# Designing a minibinder for a Methanohalophilus PRC-barrel domain protein

The target is a PRC-barrel domain protein from Methanohalophilus. Its binding site spans strands, loops and helices, with aliphatic and aromatic side chains alongside several acidic ones.

Target sequence: MNGSAPKFLSASTIEKDKVEDLNGEDIGHIEELMIDLDFGTVAYAALSFKDKLFAVPWEALSLKEGEHRFVFHHDRSLLEESEGFDRDNWPLSNERKWLTDVYSKYGFAPYWEK

The 66-residue minibinder meets this site with two helices and their adjoining loops.

Starting binder sequence: SVEAQIRYQTKKFIKILKRNGLFGRPNVPKILHNFIMQFRNHISPSELPEYRRAAKRIIKEVLAEQ

The two are predicted to dock like this:
């Protein structure tokens, strides 16, 4: 249990799918997906918002029916009040505590605790 | 339709996996299933069984086409 850091593999998207908030307003796009190969799941999406990247659990997004867009199911203030990161300075991939805090912020149970 | 969206997103995610050299892995079907089912928090409880069935079926169909 201890001593095993998560292994994430980054997966670039081709089209950088657009993301709207609950009011239908554009807030950014999906820059990359971080895939946890050990669990076979998307650990988080890197959402580009106001020129910064934010880690968002995949569960915080939904498909917009009939469109090639996602909906962000929280208030944008959650992003505005968060510390974003730059493309050049990604969070350390081996810090499960950090990702636990991300999931908790969004109100989701981490996938590795299922 | 929801099924059209599942099919579109499955094909899109397969493209992403192929681009990143991940498509040949044995756990690809699980990854696809988890990718699609992570949207379930936004599906009503009454619709979730049909969503789960559609996801399973469509992923199998799309993988067979590859």
């Amino acid at each position: 249990m201890n001593g095993s850091a998560p292994k994430f593999l980054s997966a670039s998207t081709i089209e950088k799918d657009k993301v709207e908030d609950l009011n239908g307003e554009d807030i950014g796009h999906i820059e990359e997906l971080m895939i946890d190969l050990d669990f076979g799941t998307v650990a988080y999406a890197a959402l580009s918002f106001k020129d910064k990247l934010f880690a968002v659990p995949w569960e915080a997004l939904s498909l917009k029916e009939g469109e090639h867009r996602f909906v962000f199911h929280h208030d944008r203030s959650l992003l505005e009040e968060s510390e974003g990161f730059d493309r050049d300075n990604w969070p350390l991939s081996n810090e499960r505590k950090w990702l636990t805090d991300v999931y908790s912020k969004y109100g989701f149970a981490p996938y590795w605790e299922k | 339709s929801v099924e059209a969206q599942i099919r579109y997103q499955t094909k899109k995610f397969i493209k992403i996996l192929k681009r990143n050299g991940l498509f040949g892995r044995p756990n690809v079907p699980k990854i696809l299933h988890n990718f699609i089912m992570q949207f379930r928090n936004h599906i009503s409880p009454s619709e979730l069984p049909e969503y789960r069935r559609a996801a399973k079926r469509i992923i199998k169909e799309v993988l067979a086409e590859q």

All structures and binding effects here are computed predictions, with no experimental measurements behind them. Each round changes the incumbent, the best design so far. Residues belong to the binder unless marked as the target's.

## Round 1: Q9W

Problem: What does Q9W, a large aromatic substitution in helix 1, do to the starting design?

Solution: It is predicted to diminish binding. Q9 rests against target L63, but the variant cannot be placed with confidence, so contacts offer no explanation. The starting design remains the incumbent.

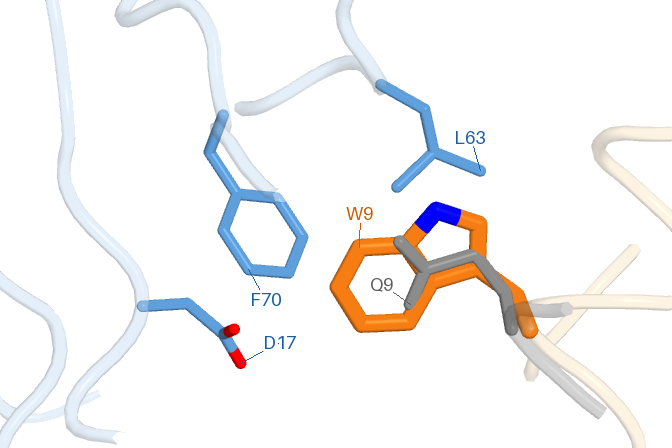
Q9W is shown with the old side chain in gray, the new one in orange, and target D17, L63 and F70 in blue. Throughout, dashed lines are the polar contacts of just the one model drawn; a bond that most other predictions lack is treated as absent in the text.

## Round 2: R25L

Problem: What happens when R25L removes a positive charge from the loop between helices 1 and 2?

Solution: Predicted affinity is about the same, and the change is not kept. Arginine lies against target L37, whereas leucine only grazes it, and H42 loses a hydrogen bond to target H73. Neither contact appears decisive.

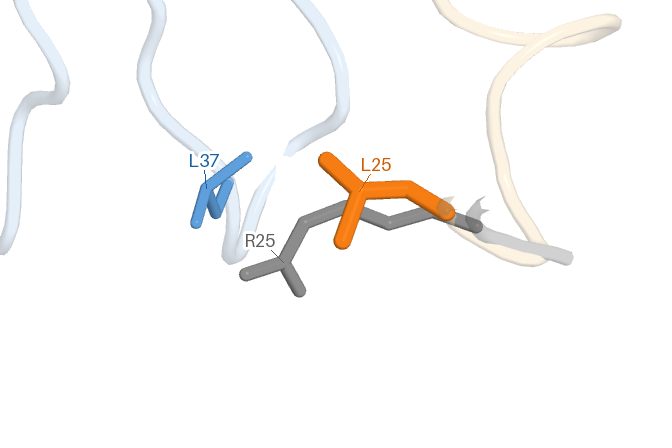
R25L is shown beside target L37.

## Round 3: K30W

Problem: How does the design respond to K30W in helix 2?

Solution: Predicted binding is much weaker, so the incumbent stands. K30 just brushes target F39 and G40, and the variant has no reliable binding position. A rigid indole ring may not fit where a flexible lysine does.

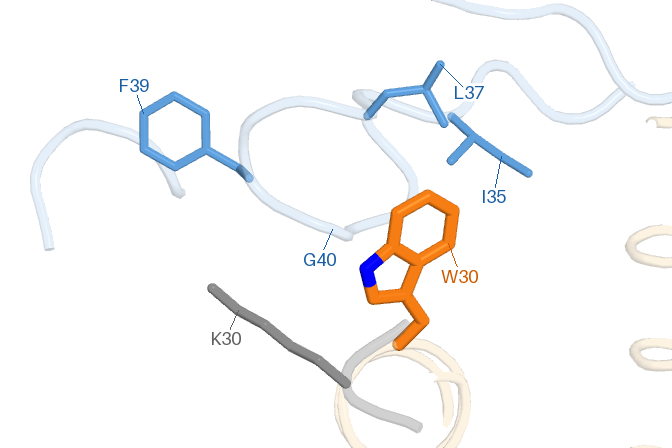
K30W is laid onto the earlier design's pose, with target I35, L37, F39 and G40.

## Round 4: L22M

Problem: What follows from L22M, which exchanges one hydrophobic loop residue for another?

Solution: The variant is predicted to bind about equally well, and L22 stays. The side chain's contact moves from target L9 to target L37. Q9 gains target F70 and F35 gains target V42, while I16 loses target T13 and N27 loses its hydrogen bond to the target L37 backbone. These shifts may cancel out.

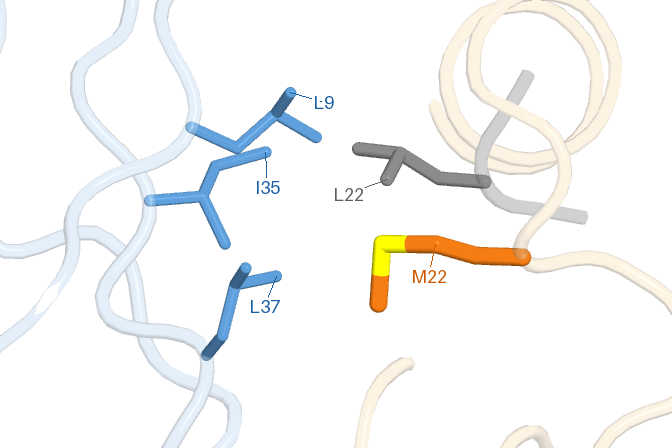
L22M is shown with target L9, I35 and L37.

## Round 5: Q5L/Y8F/Q9Y

Problem: What is the effect of making helix 1 less polar with Q5L/Y8F/Q9Y?

Solution: Predicted affinity decreases, and the set is dropped. In the incumbent, Q5 hydrogen-bonds to the backbone of target K64 and E67, Y8 hydrogen-bonds to target H68, and Q9 touches target L63. Leucine and phenylalanine side chains cannot form those bonds, but the variant's placement is uncertain and no single change can be blamed.

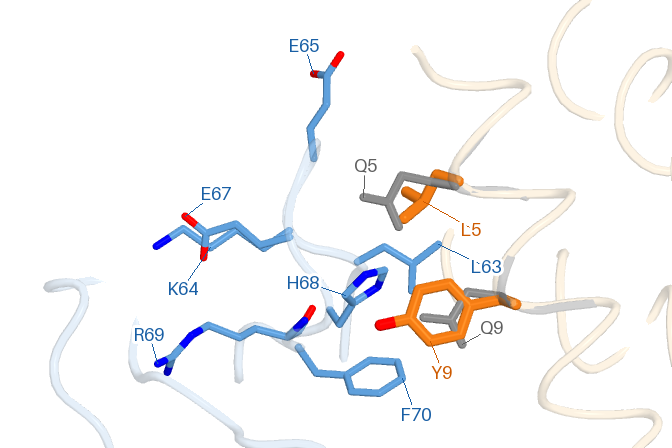
Q5L and Q9Y are laid onto the earlier design's pose, near target L63, K64, E67, H68 and F70.

## Round 6: I16G

Problem: How does I16G, in helix 1, affect the design?

Solution: It is predicted to diminish binding sharply, so I16 stays. Isoleucine sits against target A11 and T13, and the variant has no dependable docked position. Glycine removes the hydrophobic side chain and tends to loosen helices, and either effect could contribute.

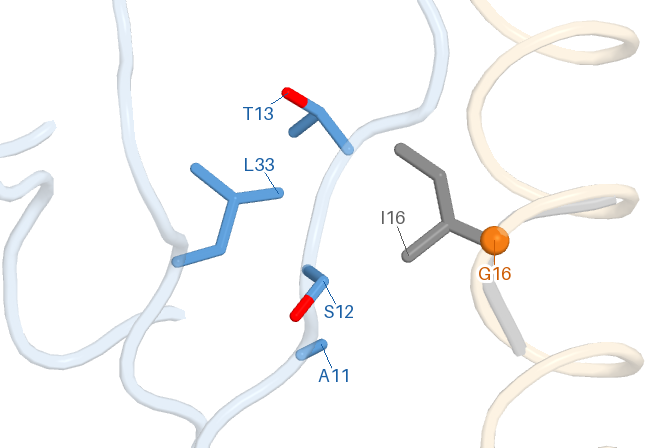
I16G is laid onto the earlier design's pose, with target A11, S12, T13 and L33.

## Round 7: K15R/I16V/Q38R

Problem: What comes of altering both interface helices with K15R/I16V/Q38R?

Solution: The variant is predicted to bind worse and is set aside. In the incumbent, K15 touches target I14, I16 touches target A11 and T13, and Q38 hydrogen-bonds to target T41, E59 and the V42 backbone. The new complex is too uncertain to show what replaces these contacts or which change is responsible.

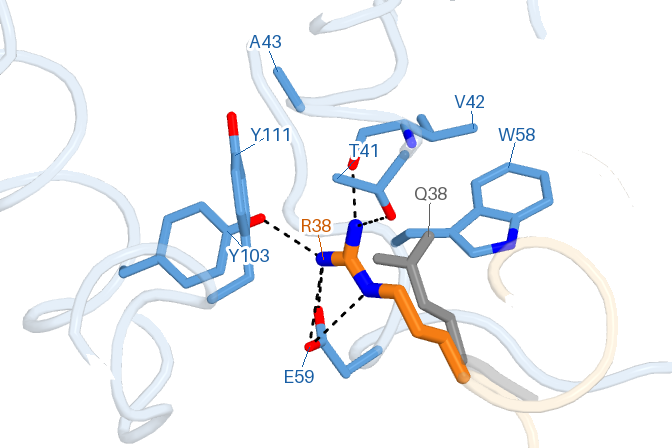
Q38R is shown with target T41, V42, W58, E59, Y103 and Y111.

## Round 8: Q9W/Q38R/F39P

Problem: How does Q9W/Q38R/F39P fare, with a change in each interface helix and a proline just after helix 2?

Solution: Predicted affinity increases greatly, and this variant becomes the incumbent. W9 keeps the contact with target L63 and adds target H68 and F70. R38 retains hydrogen bonds to target T41 and the V42 backbone, and still lies against target W58. Its longer, positive side chain also forms a salt bridge with target E59, hydrogen-bonds to target Y103 and touches target Y111.

P39 keeps phenylalanine's contacts with target W58 and L63 but gives up target L61, S62 and F70. F13 shifts from target L33 to target W58 and L63, N20 gains a hydrogen bond to the target S12 backbone, and F35 stops packing against target W58.

Q9W and Q38R both appear in earlier losing variants, so context matters. The smaller proline may leave room for W9 near target F70, though this round isolates none of the changes.

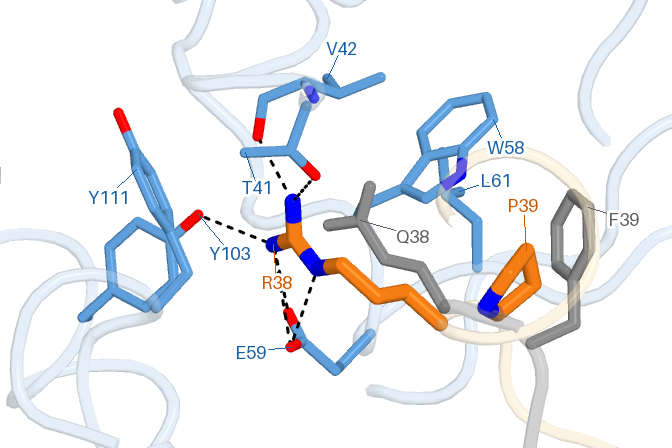
Q38R and F39P are shown with target T41, V42, W58, E59, L61, Y103 and Y111.

## Round 9: N27Q

Problem: What does N27Q do by lengthening an amide side chain in helix 2?

Solution: It is predicted to boost binding and is carried forward. N27 hydrogen-bonds to the target L37 backbone, whereas Q27 only skims that residue, and Y8 loses its hydrogen bond to target H68. The benefit may be indirect, since K30 now packs against target G40, I31 against target I35, and F35 against target W58.

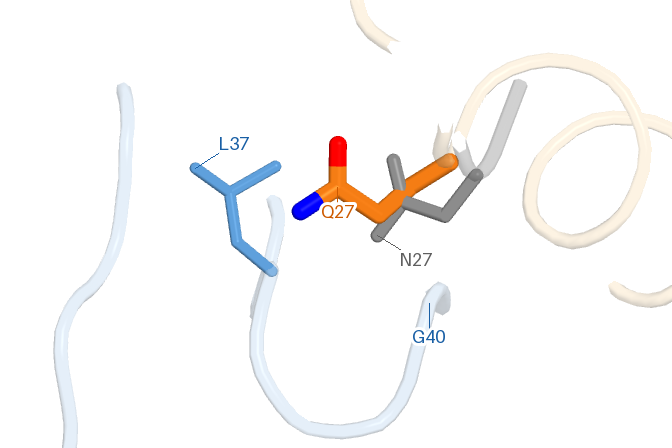
N27Q is shown with target L37 and G40.

## Round 10: R38Q

Problem: What happens when R38Q restores the original glutamine in helix 2?

Solution: Predicted binding is weaker, so R38 stays. Glutamine still touches target W58 but lacks the salt bridge with target E59 and the hydrogen bonds to target T41, V42 and Y103. Y8 regains its bond to target H68, apparently without compensating. This single reversal shows that arginine contributes to the incumbent's predicted affinity.

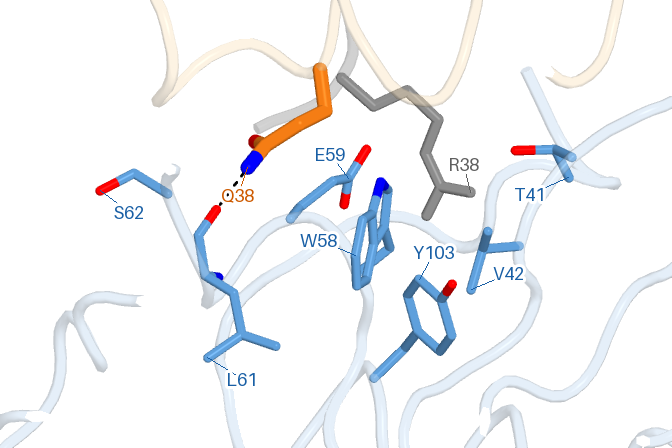
R38Q is shown with target T41, V42, W58, E59 and Y103.

## Round 11: R38P

Problem: How does R38P, a proline at the same position, compare with the incumbent?

Solution: It is predicted to bind far worse and is discarded. Arginine's whole network disappears, P38 makes no lasting contact, and P39 loses target W58. Proline also lacks a backbone NH and may distort the end of helix 2.

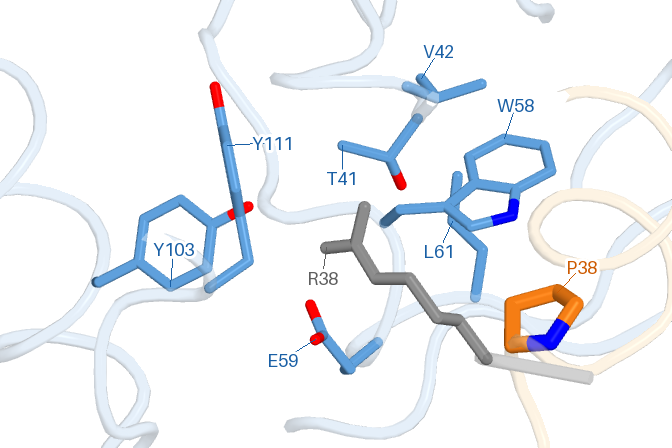
R38P is shown with target T41, W58, E59, Y103 and Y111.

## Round 12: K12M

Problem: What is the result of removing a charge from helix 1 with K12M?

Solution: Predicted affinity is essentially unchanged, and K12 remains. Lysine forms salt bridges with target E15 and D17, while methionine makes only glancing contact with target F70. The bridges may add little net benefit, as is common when water competes for charged groups.

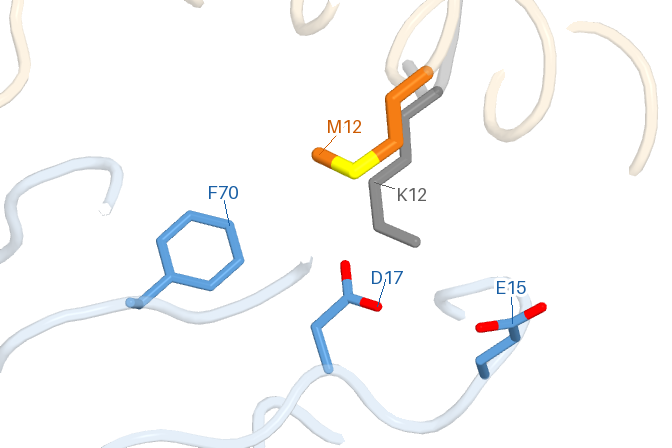
K12M is shown with target E15, D17 and F70.

## Round 13: K15E/R25M/R38K

Problem: How does the design respond when K15E/R25M/R38K replaces three basic residues?

Solution: Predicted affinity decreases, and the incumbent holds. K15E removes a salt bridge with target E15 and leaves no stable contact. M25 keeps target L37 and adds target L9. K38 hydrogen-bonds to target T41 and touches target E59, but lacks arginine's salt bridge and its bonds to target V42 and Y103. F35 loses its packing against target W58, while Y8 regains its bond to target H68.

Lysine's single amine may serve fewer partners than arginine's broad guanidinium group, but the charge reversal at position 15 could also contribute.

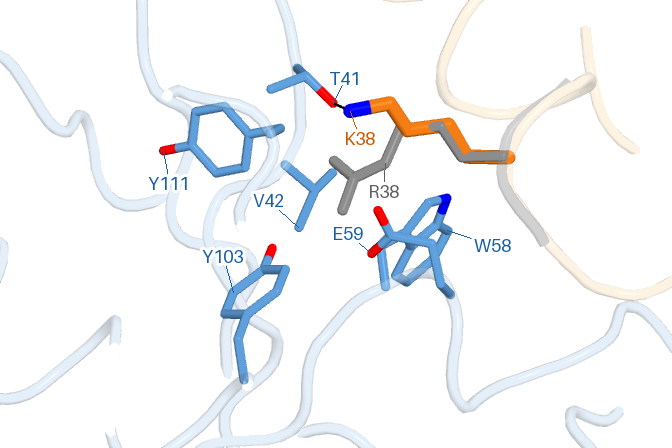
R38K is shown with target T41, V42, W58, E59, Y103 and Y111.

## Round 14: W9Q

Problem: What does W9Q do by returning glutamine to helix 1?

Solution: The reversal is predicted to diminish binding, so W9 is kept. Tryptophan covers target L63, R69 and F70, whereas glutamine reaches only target L63, although Y8 recovers its bond to target H68. The broad ring seems useful here, in contrast to round 1, so its value depends on the rest of the binder.

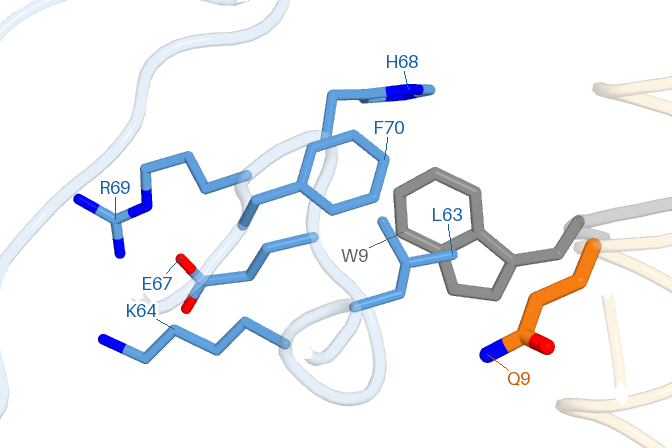
W9Q is shown with target L63, H68, R69 and F70.

## Round 15: N34P

Problem: What follows from N34P, within helix 2?

Solution: Predicted binding is far weaker, and N34 stays. Asparagine hydrogen-bonds to the target G40 backbone and rests against target T41, while the variant yields no trustworthy arrangement. Proline removes the side-chain amide and may kink the helix, and this round cannot separate those effects.

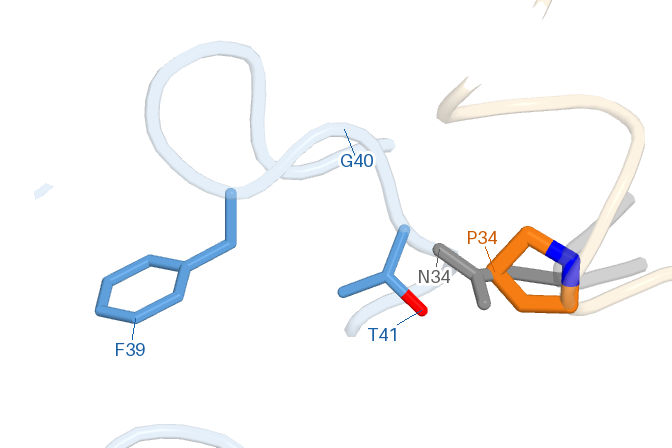
N34P is shown with target F39, G40 and T41.

## Round 16: F35M

Problem: How does F35M fare, trading an aromatic ring in helix 2 for a flexible chain?

Solution: The variant is predicted to bind better and becomes the incumbent. F35 packs against target L33, V42 and W58. Of these, M35 packs only against target V42, though its backbone still hydrogen-bonds to target W58. I16 now reaches target L33, suggesting that the slimmer methionine lets neighboring side chains settle more closely.

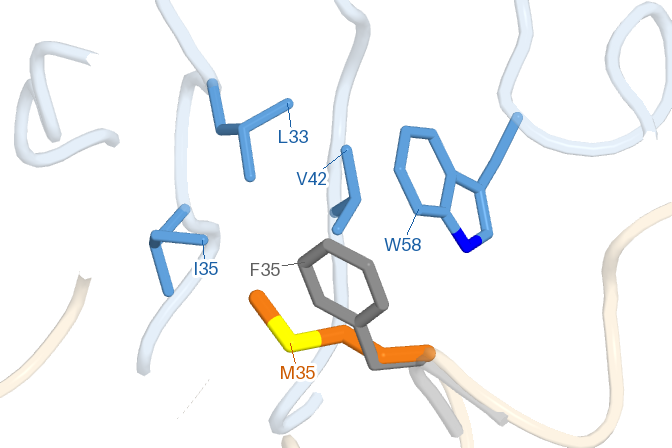
F35M is shown with target L33, I35, V42 and W58.

## Round 17: R38Q

Problem: What does R38Q do with M35 in place?

Solution: Predicted affinity decreases again, and R38 is retained. Glutamine keeps a hydrogen bond to target T41 and contact with target W58, but loses the links to target V42, E59, Y103 and Y111. I16 also loses target L33. Arginine's reach and charge appear useful in both backgrounds.

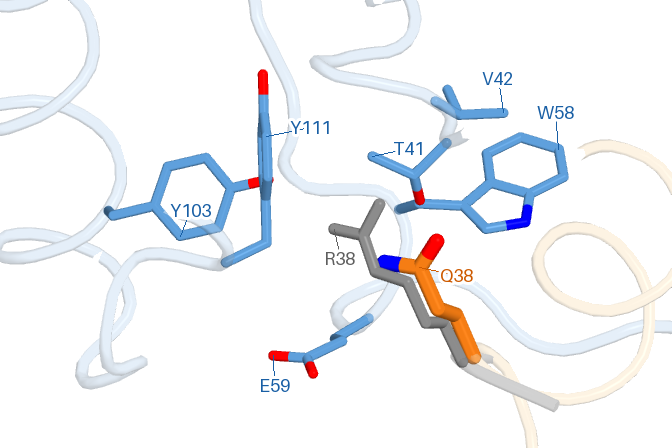
R38Q is shown with target T41, V42, W58, E59, Y103 and Y111.

## The final design: Q9W/N27Q/F35M/Q38R/F39P

The best design is the incumbent from round 16. It is predicted to bind far better than the start, and its interface is modelled with confidence.

Final binder sequence: SVEAQIRYWTKKFIKILKRNGLFGRPQVPKILHNMIMRPRNHISPSELPEYRRAAKRIIKEVLAEQ

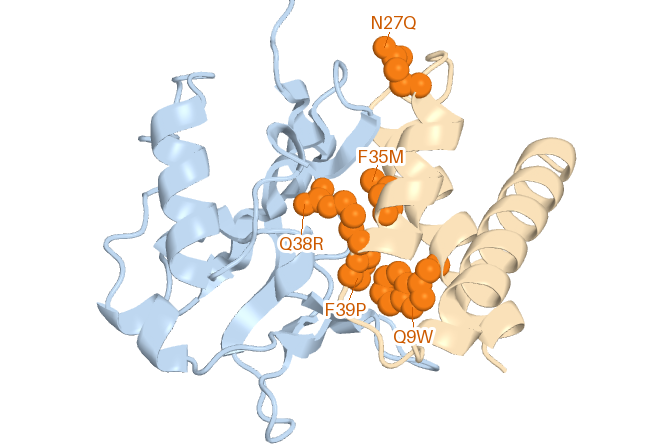
The final complex is shown with the target in pale blue, the binder in pale orange, and the side chains that differ from the start as orange spheres.

## What does this target want from a binder?

The predictions favor arginine at position 38, where it pairs with target E59, hydrogen-bonds to target T41, V42 and Y103, and lies against target W58 and Y111. They favor tryptophan at position 9, over target L63 and F70, in designs that also carry R38 and P39. The separate contribution of P39 is untested.

Hydrophobic contacts from F13, I16, I31, M35 and P39 cover target L33, I35, V42, W58 and L63. Flexible methionine is preferred to phenylalanine at position 35, and glutamine to asparagine at position 27, perhaps because both help other residues pack. Positions 12, 22 and 25 tolerate the single changes tried.

The predictions disfavor proline within helix 2 at positions 34 and 38, glycine at 16, tryptophan at 30, and a return to glutamine at 9 or 38 once W9, R38 and P39 are together.